Fitting an antibody to a YdhG-like domain

A loop tryptophan marks this site on the target, a YdhG-like domain-containing protein from Streptomycetaceae. The heavy chain of an antibody Fv rests against its broad ring, while the light chain covers a patch of tyrosines. All structures and binding effects here are computed predictions, not experimental measurements.

Target sequence: MDRVQEYIDAIPPGHRPLFDRVSGLILKEFPQVSVALSYGMPTYRVGKRRLYIGVWWHGVSIYGWGTDRDGGFSARHPTLISGKATIRLRSMDMAAVTDDELRALIRAALTA

Starting antibody: VH: EVQLVQSGAEVKKPGASVKVSCKASGYTFTDYPMHWVRQAPGQGLEWIGGIDPGSGDTFYRRKFQGRVTMTADTSTSTVYMELSSLRSEDTAVYYCARFDDDRRILDYWGQGTLVTVSS VL: DVQVTQSPSSLSASVGDRVTITCRSSESVDEDNIGIYISWYLHKPGKAPQLLIYEISKRASGVPDRFSGSGSGTDFTLTISSLQPEDFATYYCQQMTDSFSTFGQGTKVEIK

Folding the sequences together gives this model.
């Protein structure tokens, strides 16, 4: 069993659907993306670009983006930004963010 | 005043289990995850895992997956960490610590619980 | 898994010395912003660990200004500008995400 799959298998059931939603969109947009653990969480890499997708205690956290490379996500959702550099999605409110918004974030963050 | 008070020292034989408690006061218990860190004699700090006391969700370091169980009792504001199949290398001081997720730090620590595993 | 490695493992110093401890993350990151979650702790025998520095360079409340942190990329430094008697302890760097943490192996600062 690879270490990414071990992480995914251990995700709390309440957060697994949101994680699978984000991961699925990345894999669809970048089918050749490499996935490994980095900083203890699944990390999706395209060239030098990386998105880190982890689980926090109310949902899914996203690292590796920047305000110039997020497709406008942080400007539209300032209440989902934690600290300087983390997007925090909430499993109890998955509809607060659309798939189109997540795809825009993913493309902006992972496209060179 | 935030306080974390842990249960007393334990002496165990190899193969047994130990359950350490950590009672929190001075803050809203369910607002902060609780983490566990240990230090074996002559060794550094080692993160074990953590629990969200509101949901009961847990995250464990891979090394401890399958041997550690963390639970929370919101009626007593107490977190428990159980470590099974004990070995001599599990001899350590075990700390609970409150996680400040905004700063990503362990801001308040319990006093530590010595667990000794010896034949 | 992210590894953090401290250098040196131990050092001997006198009161008044300038002390520098380094922490190297096994992850090399340009522009991912996740590296800003490096923290430093002090640990004395018989006491719980104490936070000194978080987010690379921010001093925790009550920490004297002789303690400073710096770094970027994979290399981070804790500096004690003038060592005091109470500073003889073991120091740990920590890299932490929302749900995972790793500590360096520690640096023991001893009386020369």
């Amino acid at each position: 069993m690879d270490r990414v799959q071990e992480y995914i298998d251990a995700i709390p059931p309440g957060h697994r659907p949101l994680f699978d939603r984000v991961s699925g969109l990345i894999l669809k947009e970048f089918p050749q993306v490499s996935v490994a653990l980095s900083y203890g969480m699944p990390t999706y890499r395209v060239g030098k670009r990386r998105l880190y997708i982890g689980v926090w205690w109310h949902g899914v956290s996203i690292y590796g983006w920047g305000t110039d490379r997020d497709g406008g996500f942080s400007a539209r959702h300032p209440t989902l930004i934690s600290g300087k550099a983390t997007i925090r999605l909430r499993s109890m409110d998955m509809a607060a963010v659309t798939d189109d918004e997540l795809r825009a974030l993913i493309r902006a963050a992972l496209t060179a | 005043e935030v306080q974390l008070v842990q249960s007393g020292a334990e002496v165990k034989k190899p193969g047994a289990s130990v359950k350490v408690s950590c009672k929190a006061s001075g803050y809203t218990f369910t607002d902060y995850p609780m983490h566990w860190v240990r230090q074996a004699p002559g060794q550094g700090l080692e993160w074990i895992g953590g629990i969200d006391p509101g949901s009961g969700d847990t995250f464990y370091r891979r090394k401890f997956q399958g041997r550690v169980t963390m639970t929370a009792d919101t009626s007593t504001s107490t977190v428990y960490m159980e470590l099974s199949s004990l070995r001599s290398e599990d001899t350590a001081v075990y700390y609970c610590a409150r996680f400040d997720d905004d700063r990503r730090i362990l801001d308040y620590w319990g006093q530590g619980t010595l667990v000794t595993v010896s034949s | 898994d992210v590894q953090v490695t401290q250098s040196p493992s131990s050092l001997s110093a006198s009161v008044g010395d300038r002390v520098t401890i380094t922490c190297r993350s096994s992850e090399s990151v340009d522009e991912d912003n996740i590296g800003i979650y490096i923290s430093w702790y002090l640990h004395k025998p018989g006491k719980a660990p104490q936070l000194l520095i978080y987010e690379i360079s921010k001093r925790a409340s009550g920490v004297p200004d002789r303690f400073s942190g710096s770094g970027s990329g994979t290399d981070f430094t804790l500096t004690i500008s003038s060592l005091q008697p109470e500073d003889f302890a073991t120091y740990y760097c920590q890299q932490m995400t929302d749900s995972f943490s790793t500590f360096g192996q520690g640096t023991k600062v001893e009386i020369k």

The prefixes H: and L: mark heavy- and light-chain residues, numbered sequentially along each chain. Unprefixed residues, such as that tryptophan, Trp57, belong to the target. Each step edits the baseline, the best design so far, and is compared with it.

Step 1. With threonine in place of L:Ile36, serine in place of L:Lys58 and isoleucine in place of L:Asp98, the binder is predicted to hold the target far less firmly. No reliable complex emerges. In the baseline, which stays, L:Asp98 hydrogen-bonds to Ser61 and Tyr63 and forms a salt bridge with Arg88. Isoleucine can do neither, making it a likely cause.

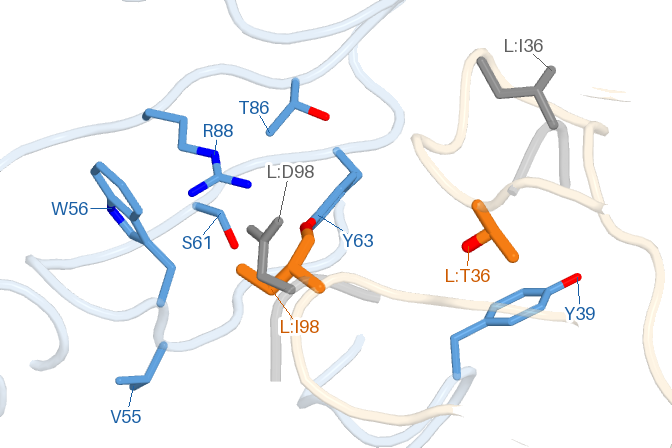
Isoleucine in place of L:Asp98 and threonine in place of L:Ile36, with old side chains gray, new ones orange, and target residues including Ser61, Tyr63 and Arg88 blue. Only one of the repeated predictions is pictured each time, with dashes for its possible hydrogen bonds; the text follows the consensus of the predictions, so the two can differ.

Step 2. What isoleucine in place of L:Glu27, tyrosine in place of L:Gly35 and leucine in place of L:Gln95 do to predicted binding is reduce it sharply. The variant's placement is uncertain, but isoleucine cannot reproduce the glutamate's hydrogen bond to Ser38, and leucine may disturb the packing on Tyr39. The baseline stands.

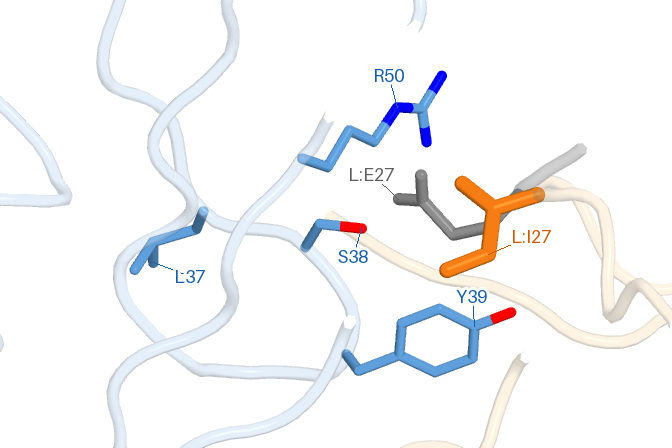
Isoleucine in place of L:Glu27, overlaid on the baseline pose near Ser38 and Tyr39.

Step 3. Here aspartate in place of L:Asn33, leucine in place of L:Thr97 and alanine in place of L:Ser99 are examined. Modelled binding is enhanced. The leucine keeps threonine's contacts with Tyr39 and Met41 and also reaches Tyr63. The alanine trades a hydrogen bond to the Val55 backbone for packing on Trp57, while the aspartate gives up a bond to the Trp65 backbone. Added nonpolar contact plausibly outweighs the lost bonds, and all three edits enter the baseline.

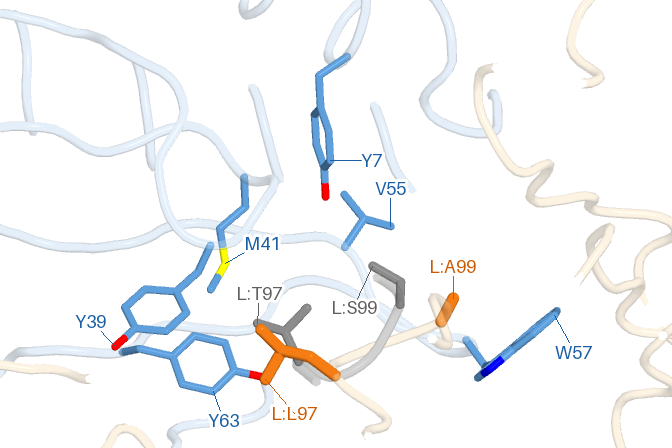
Leucine in place of L:Thr97 and alanine in place of L:Ser99, with Tyr39, Met41, Trp57 and Tyr63.

Step 4. Given asparagine in place of H:Asp52 and tyrosine in place of H:Asp107, the computed interaction is essentially undisturbed. Asparagine lies against Trp57 as the similarly shaped aspartate does, and neither residue at H:107 makes lasting contact. Neither edit is kept.

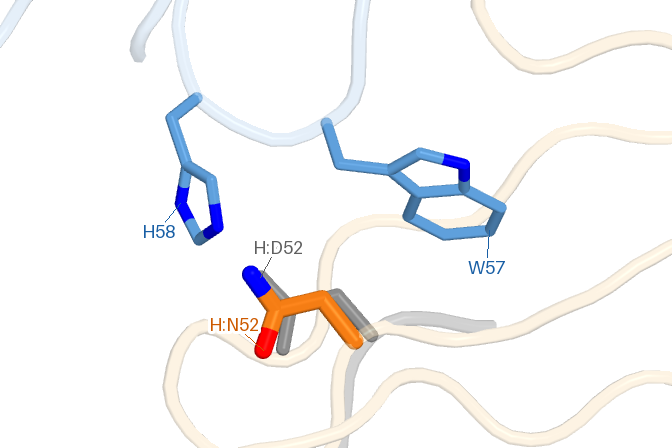
Asparagine in place of H:Asp52, with Trp57 and His58.

Step 5. This variant has glycine in place of H:Asp52, isoleucine in place of L:Asp98 and glycine in place of L:Ser101. Its predicted grip is far looser than before. Isoleucine meets Met41 and Trp56 but forfeits the hydrogen bonds to Ser61 and Tyr63, and H:Gly52 only grazes Trp57. The antibody shifts, and H:Phe59 leaves Pro12 and Val55. The lost bonds may help fix its orientation. The edits are dropped.

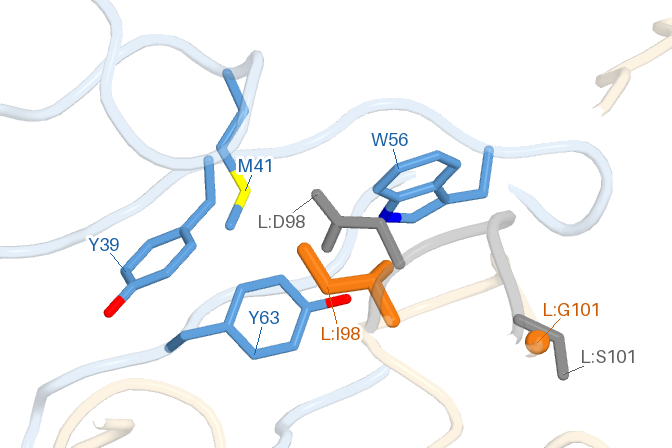
Isoleucine in place of L:Asp98 and glycine in place of L:Ser101, with Met41, Trp56 and Tyr63, the old binder overlaid on the new pose.

Step 6. After putting phenylalanine in place of H:Arg104, aspartate in place of L:Val29 and isoleucine in place of L:Asp98, expected binding is far worse than that of the baseline, which stays. The new contacts cannot be read reliably. Phenylalanine removes a positive charge near Arg88, but any relief is probably outweighed by losing the L:Asp98 hydrogen bonds again.

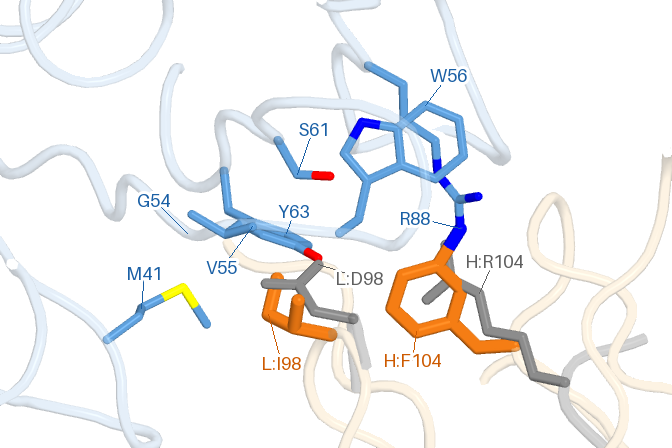
Isoleucine in place of L:Asp98 and phenylalanine in place of H:Arg104, with Ser61, Tyr63 and Arg88.

Step 7. With leucine in place of H:Phe59 and tyrosine in place of both L:Ser28 and L:Asp33, the binder is predicted to hold the target less firmly. L:Tyr33 gains contacts with Gly64, Trp65 and Arg69. The smaller leucine keeps Val55 and Trp57 and adds Trp56, but loses Pro12, as does H:Asp57. H:Phe99 also leaves Trp57. These heavy-chain losses may outweigh the gains, and nothing carries forward.

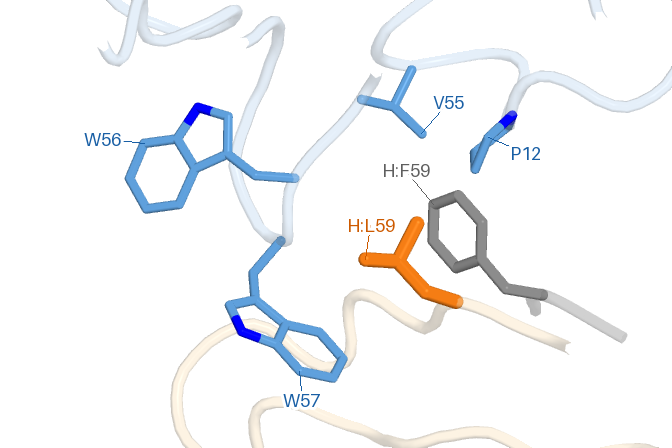
Leucine in place of H:Phe59, with Pro12, Val55, Trp56 and Trp57.

Step 8. What leucine in place of H:Ile51, valine in place of L:Ile34 and leucine in place of L:Phe100 do to modelled binding is reduce it. Valine still sits against Tyr39, Tyr52 and Tyr63, and the other positions only brush the target before and after. The contacts do not explain the decline, and the baseline stands.

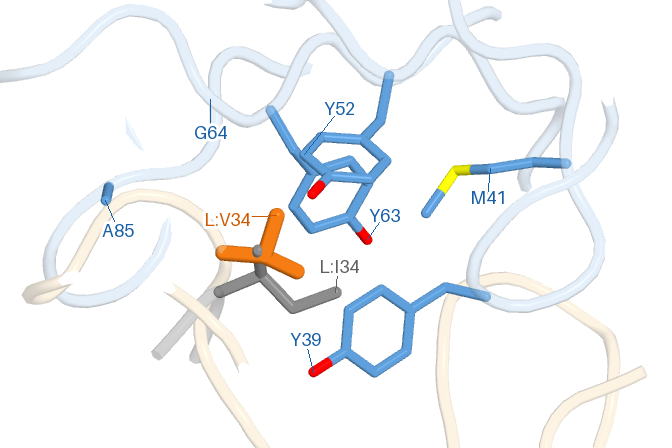
Valine in place of L:Ile34, with Tyr39, Tyr52 and Tyr63.

Step 9. Here tryptophan in place of H:Phe99, aspartate in place of L:Ser28 and lysine in place of L:Asp98 are examined. Predicted binding is greatly diminished, with no dependable structure. Lysine reverses the charge and cannot accept hydrogen bonds from the Ser61 and Tyr63 hydroxyls, while the bulkier tryptophan might crowd Trp57. All three are discarded.

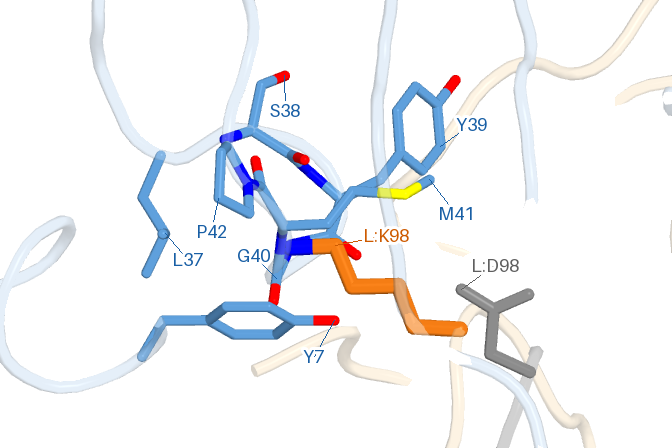
Lysine in place of L:Asp98, overlaid on the baseline pose, with Tyr7, Tyr39 and Met41.

Step 10. Due to aspartate in place of both H:Arg104 and L:Val29, the computed interaction is reinforced. The arginine holds a like charge near Arg88, whereas H:Asp104 forms a salt bridge with it. H:Asp101 exchanges its own bridge to Arg88 for a backbone hydrogen bond and also bonds to His58. L:Asp29 makes no lasting contact, so turning repulsion into attraction is the likelier explanation, though neither edit is tested alone. Both join the baseline.

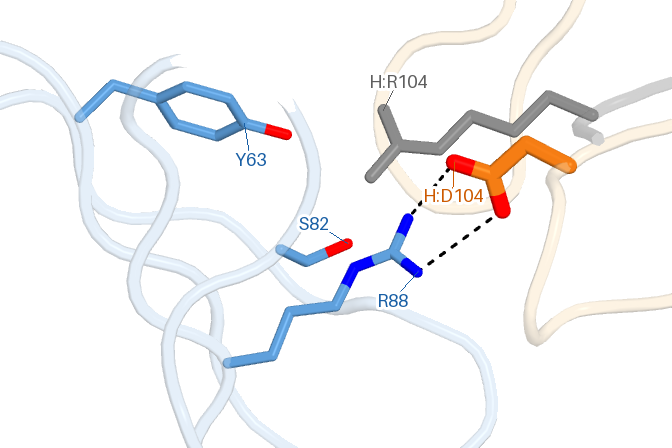
Aspartate in place of H:Arg104, with Tyr63, Ser82 and Arg88.

Step 11. This variant has glutamate in place of H:Asp57, proline in place of L:Ile34 and glutamine in place of L:Tyr37. Its predicted grip is far looser than before. Glutamine gives up the tyrosine's packing on Gly83 and Lys84 and its bond to the Lys84 backbone. Yet glutamate adds a hydrogen bond to His15 and proline retains the tyrosine patch, so contacts explain the large drop poorly. Proline may strain its loop. The baseline stays.

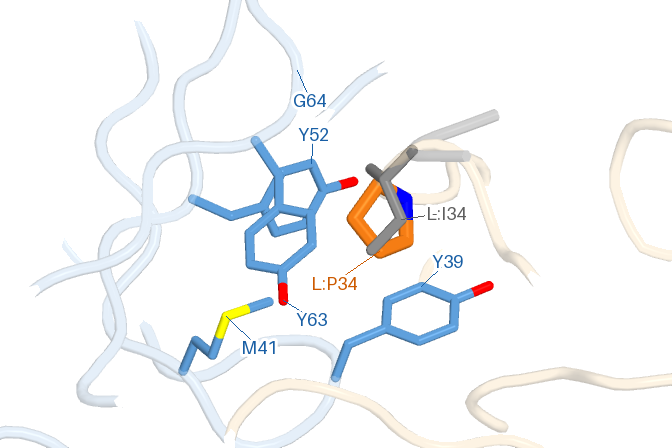
Proline in place of L:Ile34, with Tyr39, Met41, Tyr52 and Tyr63.

Step 12. After putting arginine in place of H:Asp57, histidine in place of H:Phe99 and serine in place of L:Gly35, expected binding is far worse than that of the baseline. Arginine rests on Pro12 and His15, and serine merely skims the target. Histidine replaces packing on Trp57 with a hydrogen bond, perhaps a poor trade against a largely nonpolar ring. The salt bridge from L:Asp1 to Arg3 also disappears. None is kept.

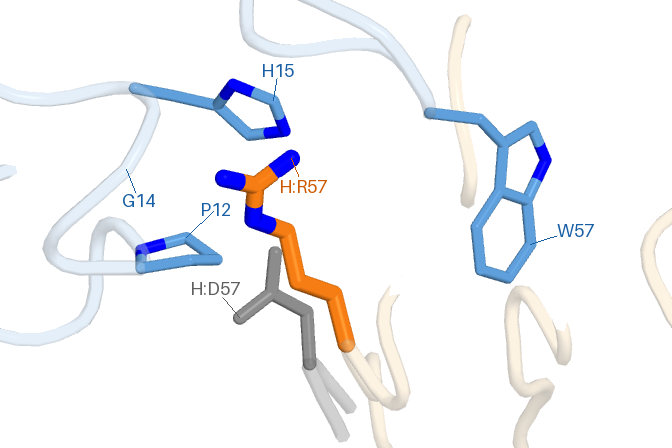
Arginine in place of H:Asp57, with Pro12, His15 and Trp57.

Step 13. With aspartate in place of L:Glu31, glutamate in place of L:Tyr37 and tyrosine in place of L:Phe100, the binder is predicted to hold the target more firmly. Where L:Glu31 has no stable partner, the shorter aspartate hydrogen-bonds to Ser38 and Tyr52, lies against Tyr39 and pairs with Arg50. L:Tyr100 turns a glancing contact with Tyr7 into packing. These gains apparently outweigh L:Glu37 leaving Gly83 and Lys84, and the lost salt bridges from H:Asp104 to Arg88 and L:Asp32 to Arg50. All three edits are kept.

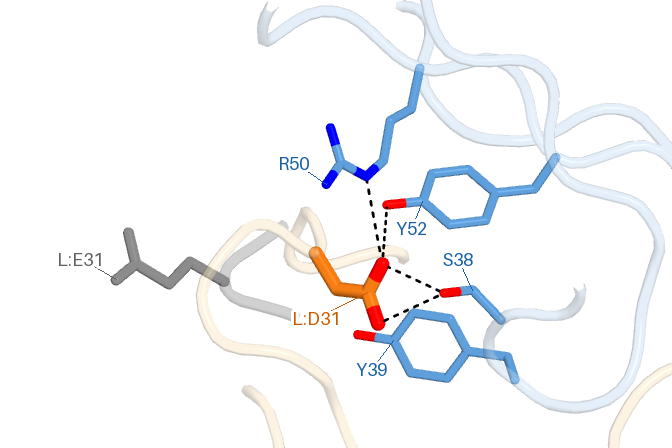
Aspartate in place of L:Glu31, with Ser38, Tyr39, Arg50 and Tyr52.

Step 14. What glutamate in place of each of H:Gly50, L:Asp32 and L:Asp98 does to predicted binding is reduce it severely. No trustworthy arrangement emerges. The aspartates both pack and hydrogen-bond, L:Asp32 at Tyr52 and L:Asp98 around Tyr63, so longer acids may not fit. H:Glu50 could also crowd Trp57. The baseline stands.

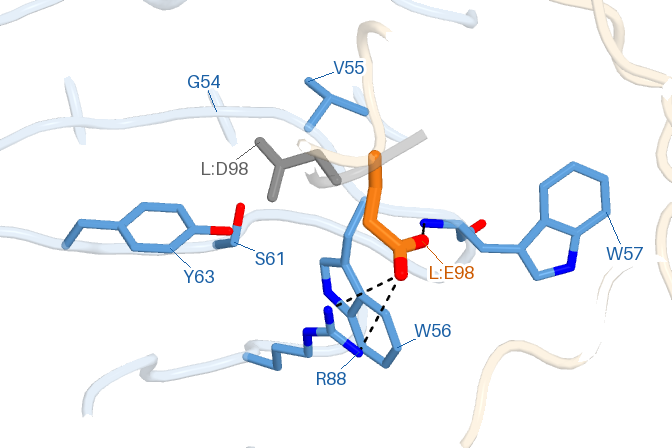
Glutamate in place of L:Asp98, with Trp56, Ser61, Tyr63 and Arg88.

The best design comes from step 13 and also carries the edits of steps 3 and 10. It is predicted to bind far better than the starting antibody, through a confidently modelled interface.

Final antibody: VH: EVQLVQSGAEVKKPGASVKVSCKASGYTFTDYPMHWVRQAPGQGLEWIGGIDPGSGDTFYRRKFQGRVTMTADTSTSTVYMELSSLRSEDTAVYYCARFDDDRDILDYWGQGTLVTVSS VL: DVQVTQSPSSLSASVGDRVTITCRSSESDDDDDIGIEISWYLHKPGKAPQLLIYEISKRASGVPDRFSGSGSGTDFTLTISSLQPEDFATYYCQQMLDAYSTFGQGTKVEIK

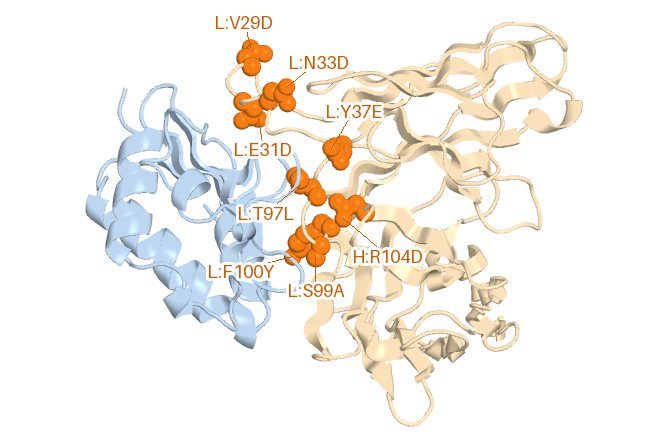
The final complex, with the target pale blue, the binder pale orange and side chains that differ from the start as orange spheres.

The predictions favor nonpolar packing on the target's aromatic residues: H:Phe59, H:Phe99 and a small L:Ala99 around Trp57, L:Ile34 and L:Leu97 against Tyr39 and Tyr63, and L:Tyr100 on Tyr7. They also favor short acidic side chains, with L:Asp98 bonding to Ser61 and Tyr63, and aspartates at L:30 to L:32 engaging Ser38, Arg50 and Tyr52.

Because the edits come in groups, single-position lessons remain inferences. The most consistent is to keep L:Asp98, since every variant replacing it has far weaker predicted binding. More tentatively, the predictions favor avoiding positive charge beside Arg88, proline at L:34, and smaller or more polar replacements for the phenylalanines on Trp57.